Reading an antibody interface with a SmpA/OmlA domain protein

The target was a lipoprotein SmpA/OmlA domain-containing protein from Alteromonadales. Its site centered on a loop running between helical segments, with a patch of strand alongside. The binder was an antibody Fv, numbered here sequentially along each chain.

Target sequence: MKKGIFAIALSLTTLFGCATSTYSVGTDFPIEKASEIQKGKTTASELSQIFGEPYSKSVISQNEEKWLYFYSAGTAKAQSYIVTMDVKTTGNQKTLDILLKNGVVANYTITQNNNPSSMQVN

Starting binder: VH: QVQLVESGGGLVQPGGSLRLSCAASGFTLRKVEISWVRQAPGKGLEWVSAIRRLLGSTYYADSVKGRFTISRDNSKNTLYLQMNSLRAEDTAVYYCARLAGDDDDDDEFHVWGQGTLVTVSS VL: QSALTQPASVSGSPGQSITISCTGTSSNIGAGDFVSWYQQHPGKAPKLMIYGVSNRASGVSNRFSGSKSGNTASLTISGLQAGDEADYYCSSDDFSTVKDVFGTGTKVEIK

Predicted structure:
Amino acid sequence: MKKGIFAIALSLTTLFGCATSTYSVGTDFPIEKASEIQKGKTTASELSQIFGEPYSKSVISQNEEKWLYFYSAGTAKAQSYIVTMDVKTTGNQKTLDILLKNGVVANYTITQNNNPSSMQVN
Amino acid sequence: QVQLVESGGGLVQPGGSLRLSCAASGFTLRKVEISWVRQAPGKGLEWVSAIRRLLGSTYYADSVKGRFTISRDNSKNTLYLQMNSLRAEDTAVYYCARLAGDDDDDDEFHVWGQGTLVTVSS
Amino acid sequence: QSALTQPASVSGSPGQSITISCTGTSSNIGAGDFVSWYQQHPGKAPKLMIYGVSNRASGVSNRFSGSKSGNTASLTISGLQAGDEADYYCSSDDFSTVKDVFGTGTKVEIK
């Protein structure tokens, strides 16, 4: 499961209590501009100007790096039933994964995922 | 139909200035990178300048840096090359062209203009 | 920025196969898969034949094929025809200068 990271704010004050929390991981970025990236042309400096600082950078080899732009956000809703608690999460996740050679984009991949999920806590 | 048409070439004295135009039709100029490429008489192709689509950053061959300025007017769908401090070695046919460089972009319209001759002579 | 090195000329008989080499460096041809080949007939603008090392441009005969190994790219023309007589240029992005670079050009002659 993705499908996400959730945080639960639990209230035990009522039998029919409902708690809602929001979560986010990473920093939002304009993924719609990724289609304007030019392979073999767009530089690391240009990426930083448009998308900001990446979520992570990994050295792959001498002169090769991978930059990951990542953002995931949504809500977690908890419904209390005396002995159990149902938790539902809704949200989306977006990823822009970039391979750089000598500070220039060699390739990139866009991934978006918007899957609700639920779980039951005992 | 995708087309590029250069204009503005002619005879100019050393130290003079000239502005070339490249009118684009059949596509939106802002959405693609178009380069200026020149070919001196009896010589090979030389890349001159380009403007990036993502940030509009400009790049120049070392031989023309500081003397030439690339720009575009999106409202006229036209690319320009302002050439100052012209020298005899700038004599060439000047093309505007979409150069191939991205192998996973299926909207590749590869087009060259017919060229415009610039002659720098006293 | 140095041009990519090509032989000045290559010749062949009708029906033969010929290969044009294009040698660069680890910062251009050796760094990525952004090699292109252009055909230019006298008095005409260049025409794209191959992009991305080995992809034929729309409308280009399957007699044209491209490849690379290390810092050298190659264009092969099989079934050589009179209409193939032209100048051929390779080009590549350069990951160190962020500029395009052209080869020195090769004249193909039919003997």

All the structures and outcomes that follow were computed by a model, and none was measured in a laboratory.

At the start, the heavy chain faced the target's helices and loop, around E36, Q38, E46 and I50. The light chain reached from the loop residues K39 and G40 to the strand residues K101, V104 and A106. Both chains touched the target's K41. Each candidate was compared with the parent sequence, meaning the best design up to that point.

With heavy-chain L54T, the binder was predicted to associate far more readily. In CDR-H2, leucine had simply rested against the target's E36 and I50. Threonine formed hydrogen bonds with T42 and the backbone of E36, packed against T42 and E46, and bonded to Q38 through its own backbone. A small side chain with a hydroxyl apparently suited this polar corner. The candidate became the parent sequence.

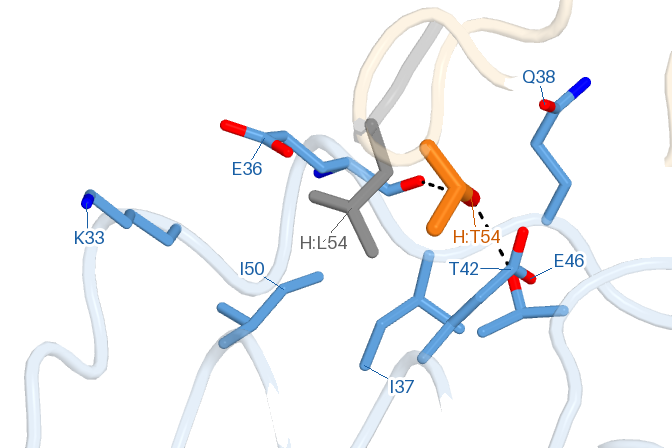
Heavy-chain L54T, with the old side chain in gray, the new one in orange and target residues including E36, Q38, T42 and E46 in blue. Dashes in these pictures mark polar contacts in a single prediction; a bond that most other predictions lack is treated as absent in the text.

Carrying light-chain F34H, the binder was expected to attach about as firmly as before. The CDR-L1 phenylalanine had lain against the target's K39 and G40. Histidine kept K39 and added a hydrogen bond to its backbone, but light-chain D93 lost its salt bridge to K41. Gain and loss may have canceled, and phenylalanine stayed.

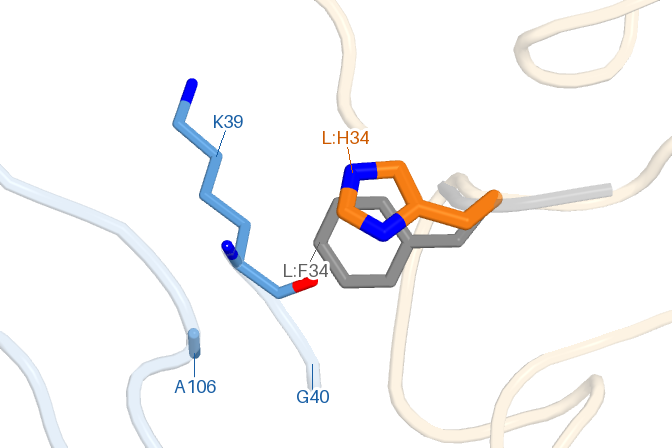
Light-chain F34H beside target K39 and G40.

After heavy-chain R52Y, the modelled affinity was higher. Arginine had packed against the target's Q38 and K41, placing its positive charge near that of the lysine. Tyrosine kept the K41 contact without the charge. Relief of that repulsion plausibly outweighed the loss of the Q38 contact and of some nearby backbone hydrogen bonds. This substitution joined L54T in the parent sequence.

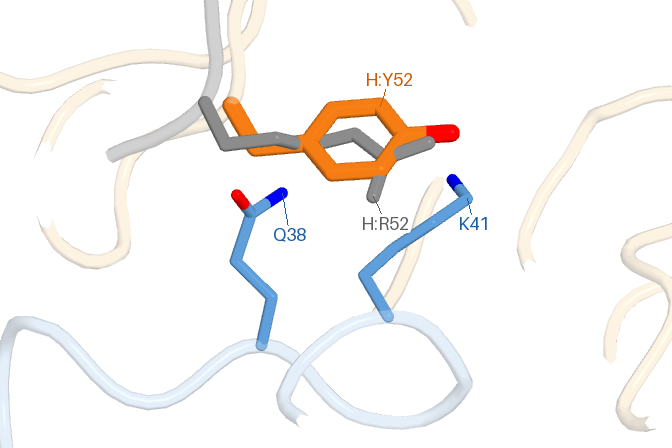
Heavy-chain R52Y near target Q38 and K41.

For light-chain F95Y, the prediction was essentially no change in affinity. Both rings, at this CDR-L3 position, covered the target's G40, K101, V104 and A106. The added hydroxyl found no hydrogen-bonding partner on the target, and the substitution was not kept.

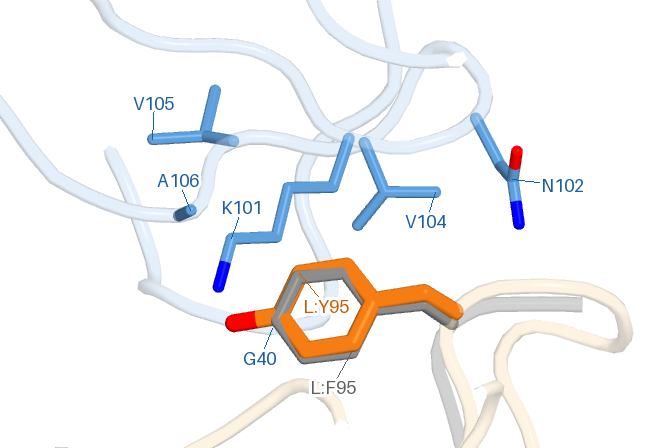
Light-chain F95Y among target G40, K101, V104 and A106.

The computed effect of heavy-chain Y52P on binding was strongly detrimental. Tyrosine had leaned on the target's K41, whereas with proline the model could not place the binder reliably. Proline has little reach and constrains the backbone, either of which might have unsettled CDR-H2. The parent sequence stood.

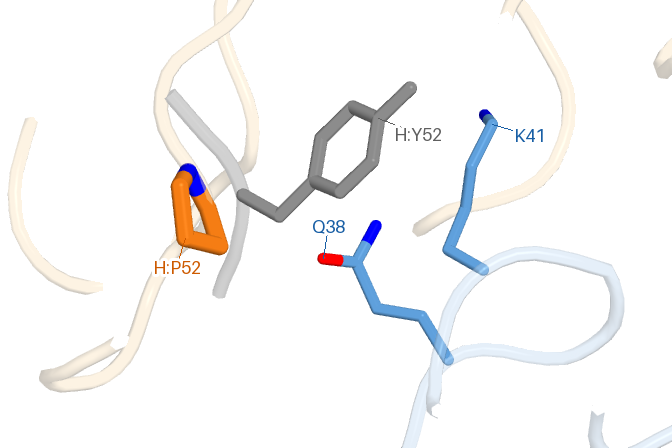
Heavy-chain Y52P, laid onto the earlier design's pose, with target Q38 and K41.

With heavy-chain L55V, predicted affinity fell far below that of the parent sequence. Leucine had lain along a target helix, touching E46, Q49 and I50, and valine gave no dependable arrangement of the complex. Valine is also hydrophobic, but it is shorter and branches next to the backbone, so reach and shape probably mattered. Leucine remained.

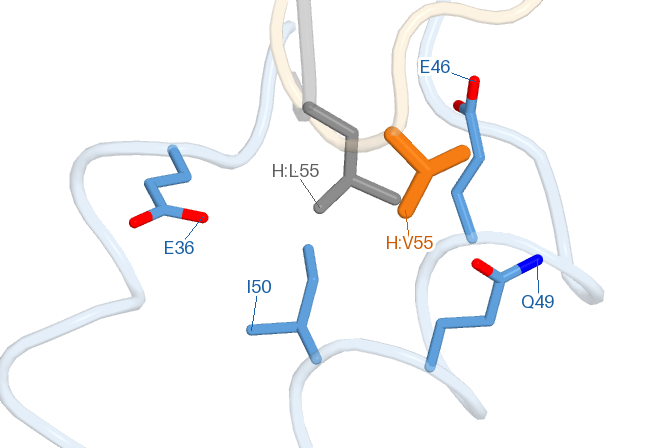
Heavy-chain L55V facing target E46, Q49 and I50.

The light-chain F95W candidate was modelled as associating much less readily. Tryptophan touched everything phenylalanine had, plus the target's V105, but the backbone of light-chain A31 lost its hydrogen bond to K101. The larger ring may have nudged CDR-L1 away, although that loss hardly explained so large a drop. The candidate was set aside.

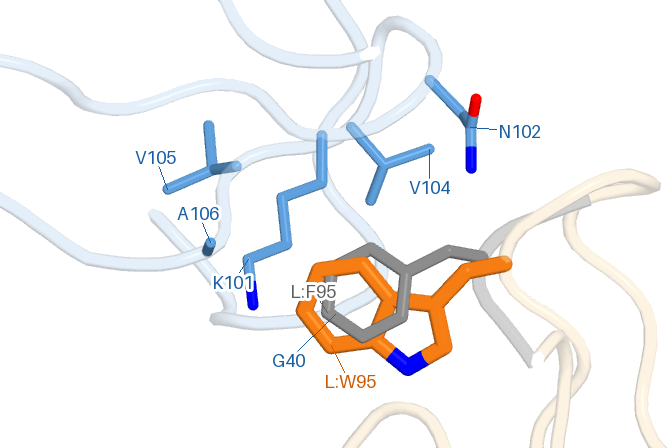
Light-chain F95W against target G40, K101, V104, V105 and A106.

Bearing heavy-chain S57A, the binder was predicted to hold on with roughly equal firmness. Serine had made a hydrogen bond to the target's E46, which alanine only grazed. That bond seemed to add little, perhaps because water could serve the glutamate equally well. The parent sequence kept its serine.

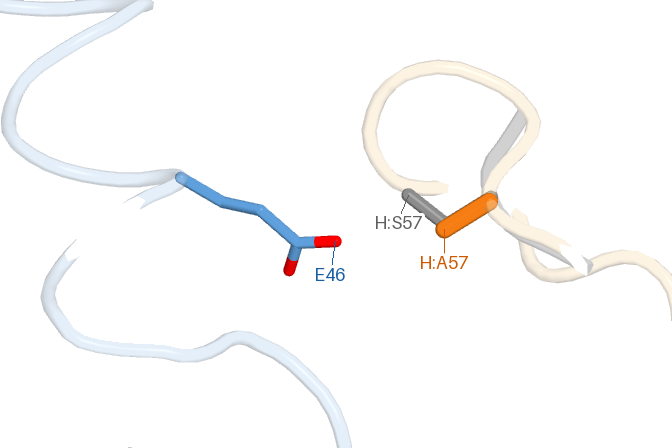
Heavy-chain S57A next to target E46.

Following light-chain F95P, the expected affinity was much lower. The aromatic ring had spanned the target's G40 and the strand patch, and with proline no trustworthy complex emerged. Lost packing or a distorted CDR-L3 could have been responsible, and phenylalanine was retained.

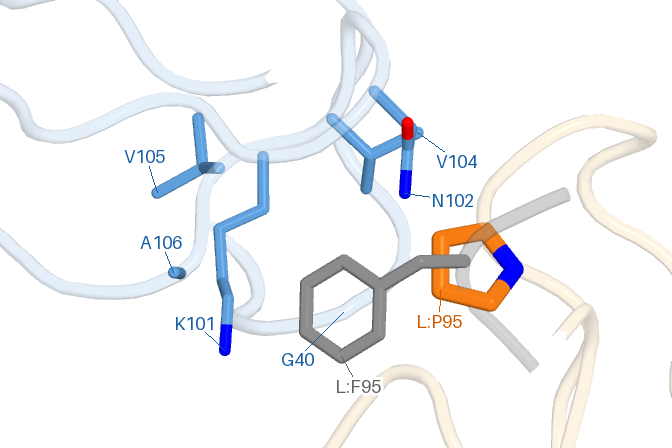
Light-chain F95P with target G40, K101, V104 and A106.

Light-chain D100R brought a predicted loss of affinity. The CDR-L3 aspartate had formed a salt bridge with the target's K41. Arginine still touched that lysine, but set positive charge against positive charge. A new contact between light-chain F34 and the target's G40 evidently did not compensate, and aspartate stayed.

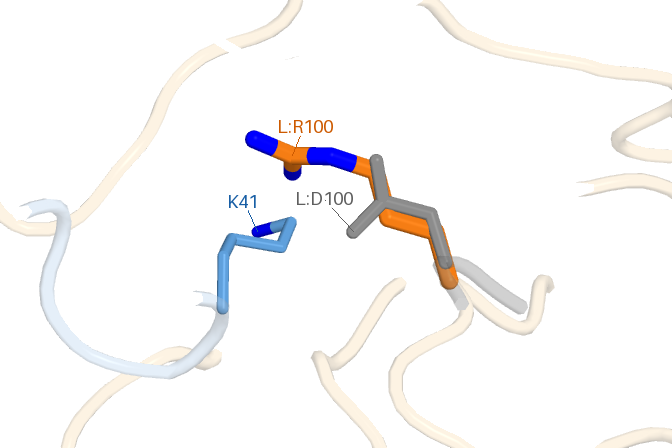
Light-chain D100R beside target K41.

The modelled effect of heavy-chain Y52Q on binding was very unfavorable. Tyrosine's packing on the target's K41 gave way to a complex the model could not settle. Glutamine is neutral too, so removing the original arginine's charge was apparently not enough, and size or shape probably counted as well. The substitution was dropped.

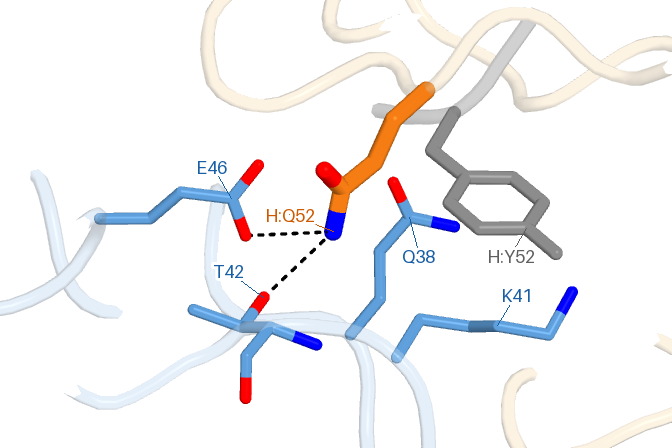
Heavy-chain Y52Q near target Q38, K41, T42 and E46.

For heavy-chain L55S, computed affinity decreased sharply relative to the parent sequence. Serine offered little to replace leucine's contact with the target's E46, Q49 and I50, and the binder's placement became uncertain. Together with valine, this suggested that the helix needed a hydrophobic side chain long enough to reach it. Leucine was kept.

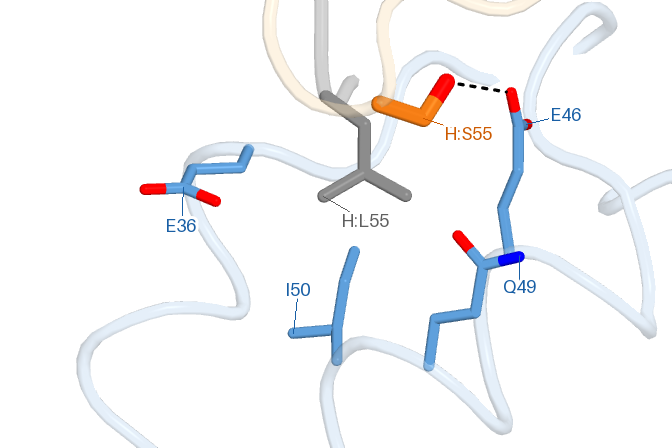
Heavy-chain L55S opposite target E46, Q49 and I50.

With heavy-chain T54F, the binder was expected to associate far less readily. Threonine had bonded to the target's T42 and the backbone of E36, while phenylalanine yielded no credible binding geometry. Like the original leucine, it had no hydroxyl, and its greater bulk may have been too much for the space. Threonine remained.

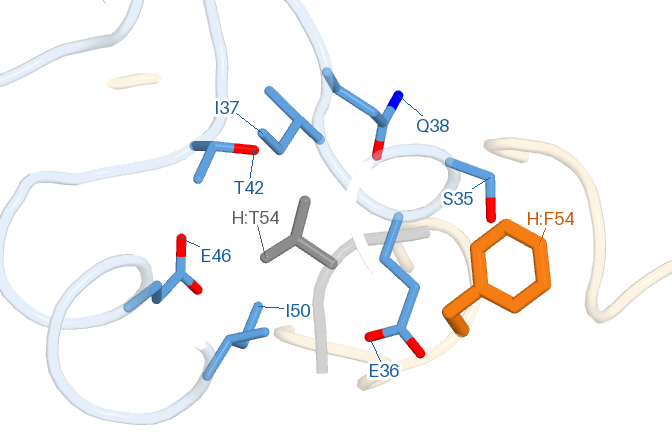
Heavy-chain T54F, overlaid on the earlier design's pose, with target E36, Q38, T42 and E46.

Carrying heavy-chain Y52F, the binder was predicted to attach much less firmly. Only a hydroxyl had been removed, yet the model no longer found a reliable complex. Tyrosine had shown packing against the target's K41 and no hydrogen bond to the target, so the contacts did not explain this result. The parent sequence was unchanged.

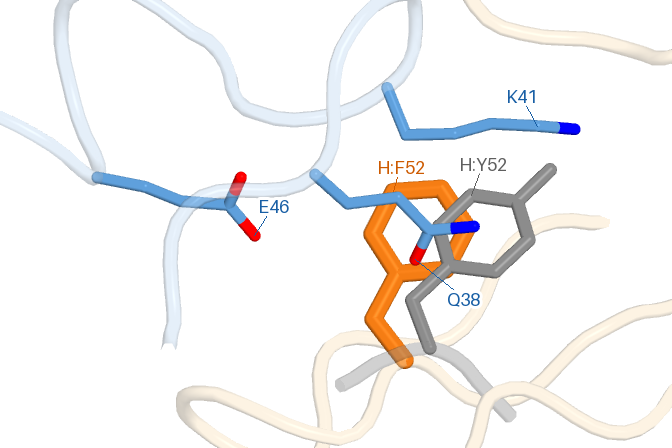
Heavy-chain Y52F by target Q38, K41 and E46.

After light-chain D93N, the computed affinity was higher. The CDR-L3 aspartate had made a salt bridge with the target's K41, whereas asparagine made a hydrogen bond to the backbone of G40. An amide can donate such a bond, which a charged carboxylate cannot. With heavy-chain E33 and light-chain D100 already pairing with the lysine, another acid may have been dispensable. This candidate became the parent sequence.

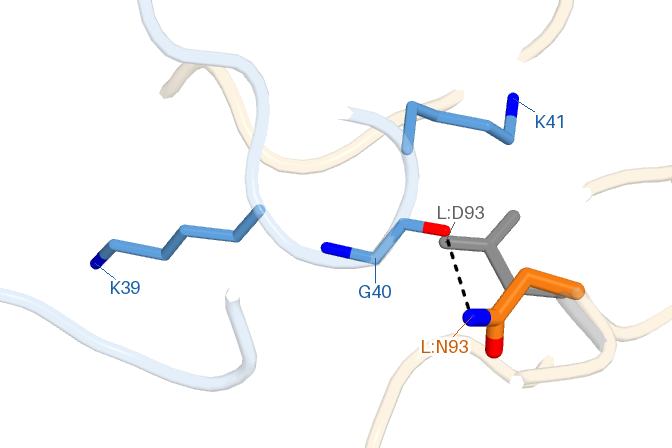
Light-chain D93N alongside target K39, G40 and K41.

For light-chain D100F, the predicted outcome was a large loss of affinity. The salt bridge to the target's K41 disappeared, and phenylalanine found no lasting contact in its place. Heavy-chain E33 and T54 gained contacts, while R53 lost a hydrogen bond to the target's S35. As with arginine here, losing the negative charge was the likely cost, and aspartate was retained.

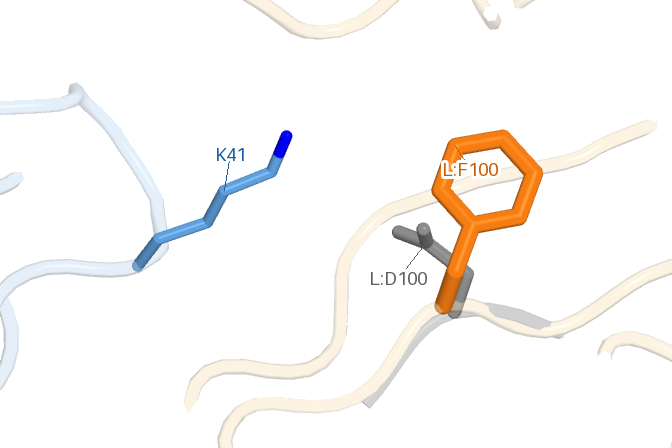
Light-chain D100F near target K41.

The expected effect of light-chain V98N on binding was about neutral. In CDR-L3, valine had packed against the target's K41 and T43. Asparagine traded T43 for V104 and added a hydrogen bond to the backbone of K41. Heavy-chain T54 gained a bond to the target's Q38 backbone, while heavy-chain R53 lost its bond to S35. These exchanges appeared to balance, and valine stayed.

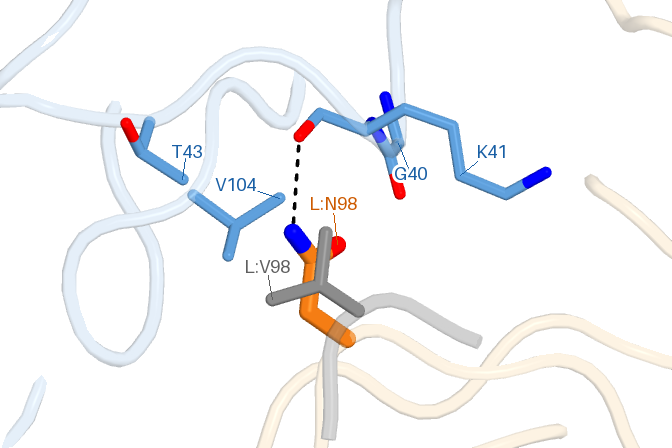
Light-chain V98N among target G40, K41, T43 and V104.

The best design overall carried heavy-chain L54T and R52Y together with light-chain D93N. It was predicted to bind far better than the starting binder, and the model was confident about its interface.

Final binder: VH: QVQLVESGGGLVQPGGSLRLSCAASGFTLRKVEISWVRQAPGKGLEWVSAIYRTLGSTYYADSVKGRFTISRDNSKNTLYLQMNSLRAEDTAVYYCARLAGDDDDDDEFHVWGQGTLVTVSS VL: QSALTQPASVSGSPGQSITISCTGTSSNIGAGDFVSWYQQHPGKAPKLMIYGVSNRASGVSNRFSGSKSGNTASLTISGLQAGDEADYYCSSNDFSTVKDVFGTGTKVEIK

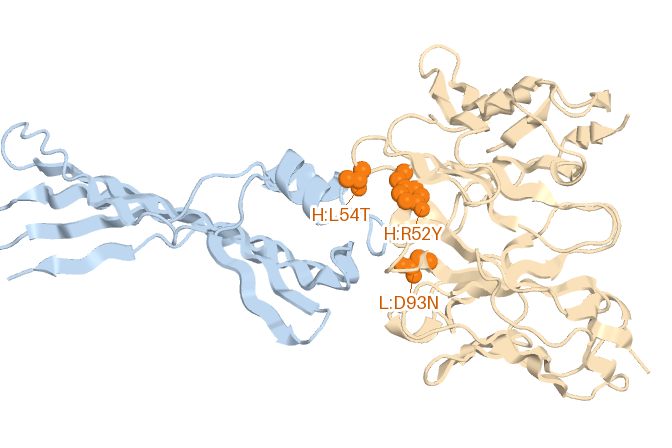
The whole final complex, with the target in pale blue, the binder in pale orange and the side chains that differ from the start as orange spheres.

So what did this target want? Around its K41, the predictions favored an acid at light-chain 100 and tyrosine at heavy-chain 52, and disfavored positive charge at either position. Phenylalanine, glutamine and proline could not stand in for that tyrosine. Along the target's loop and the helix leading into it, they favored compact, neutral partners for the backbone: threonine at heavy-chain 54 and asparagine at light-chain 93. Heavy-chain E33, R53 and D102 also contacted this region, but were never varied.

On either flank, the predictions favored hydrophobic side chains of the proper size: leucine at heavy-chain 55 against the helix, and phenylalanine or tyrosine at light-chain 95 against the strand patch. Heavy-chain 57 and light-chain 34 and 98 each tolerated the substitution tried. The changes to avoid were bulk at heavy-chain 54, a shorter side chain at heavy-chain 55, tryptophan or proline at light-chain 95, and loss of the acid at light-chain 100.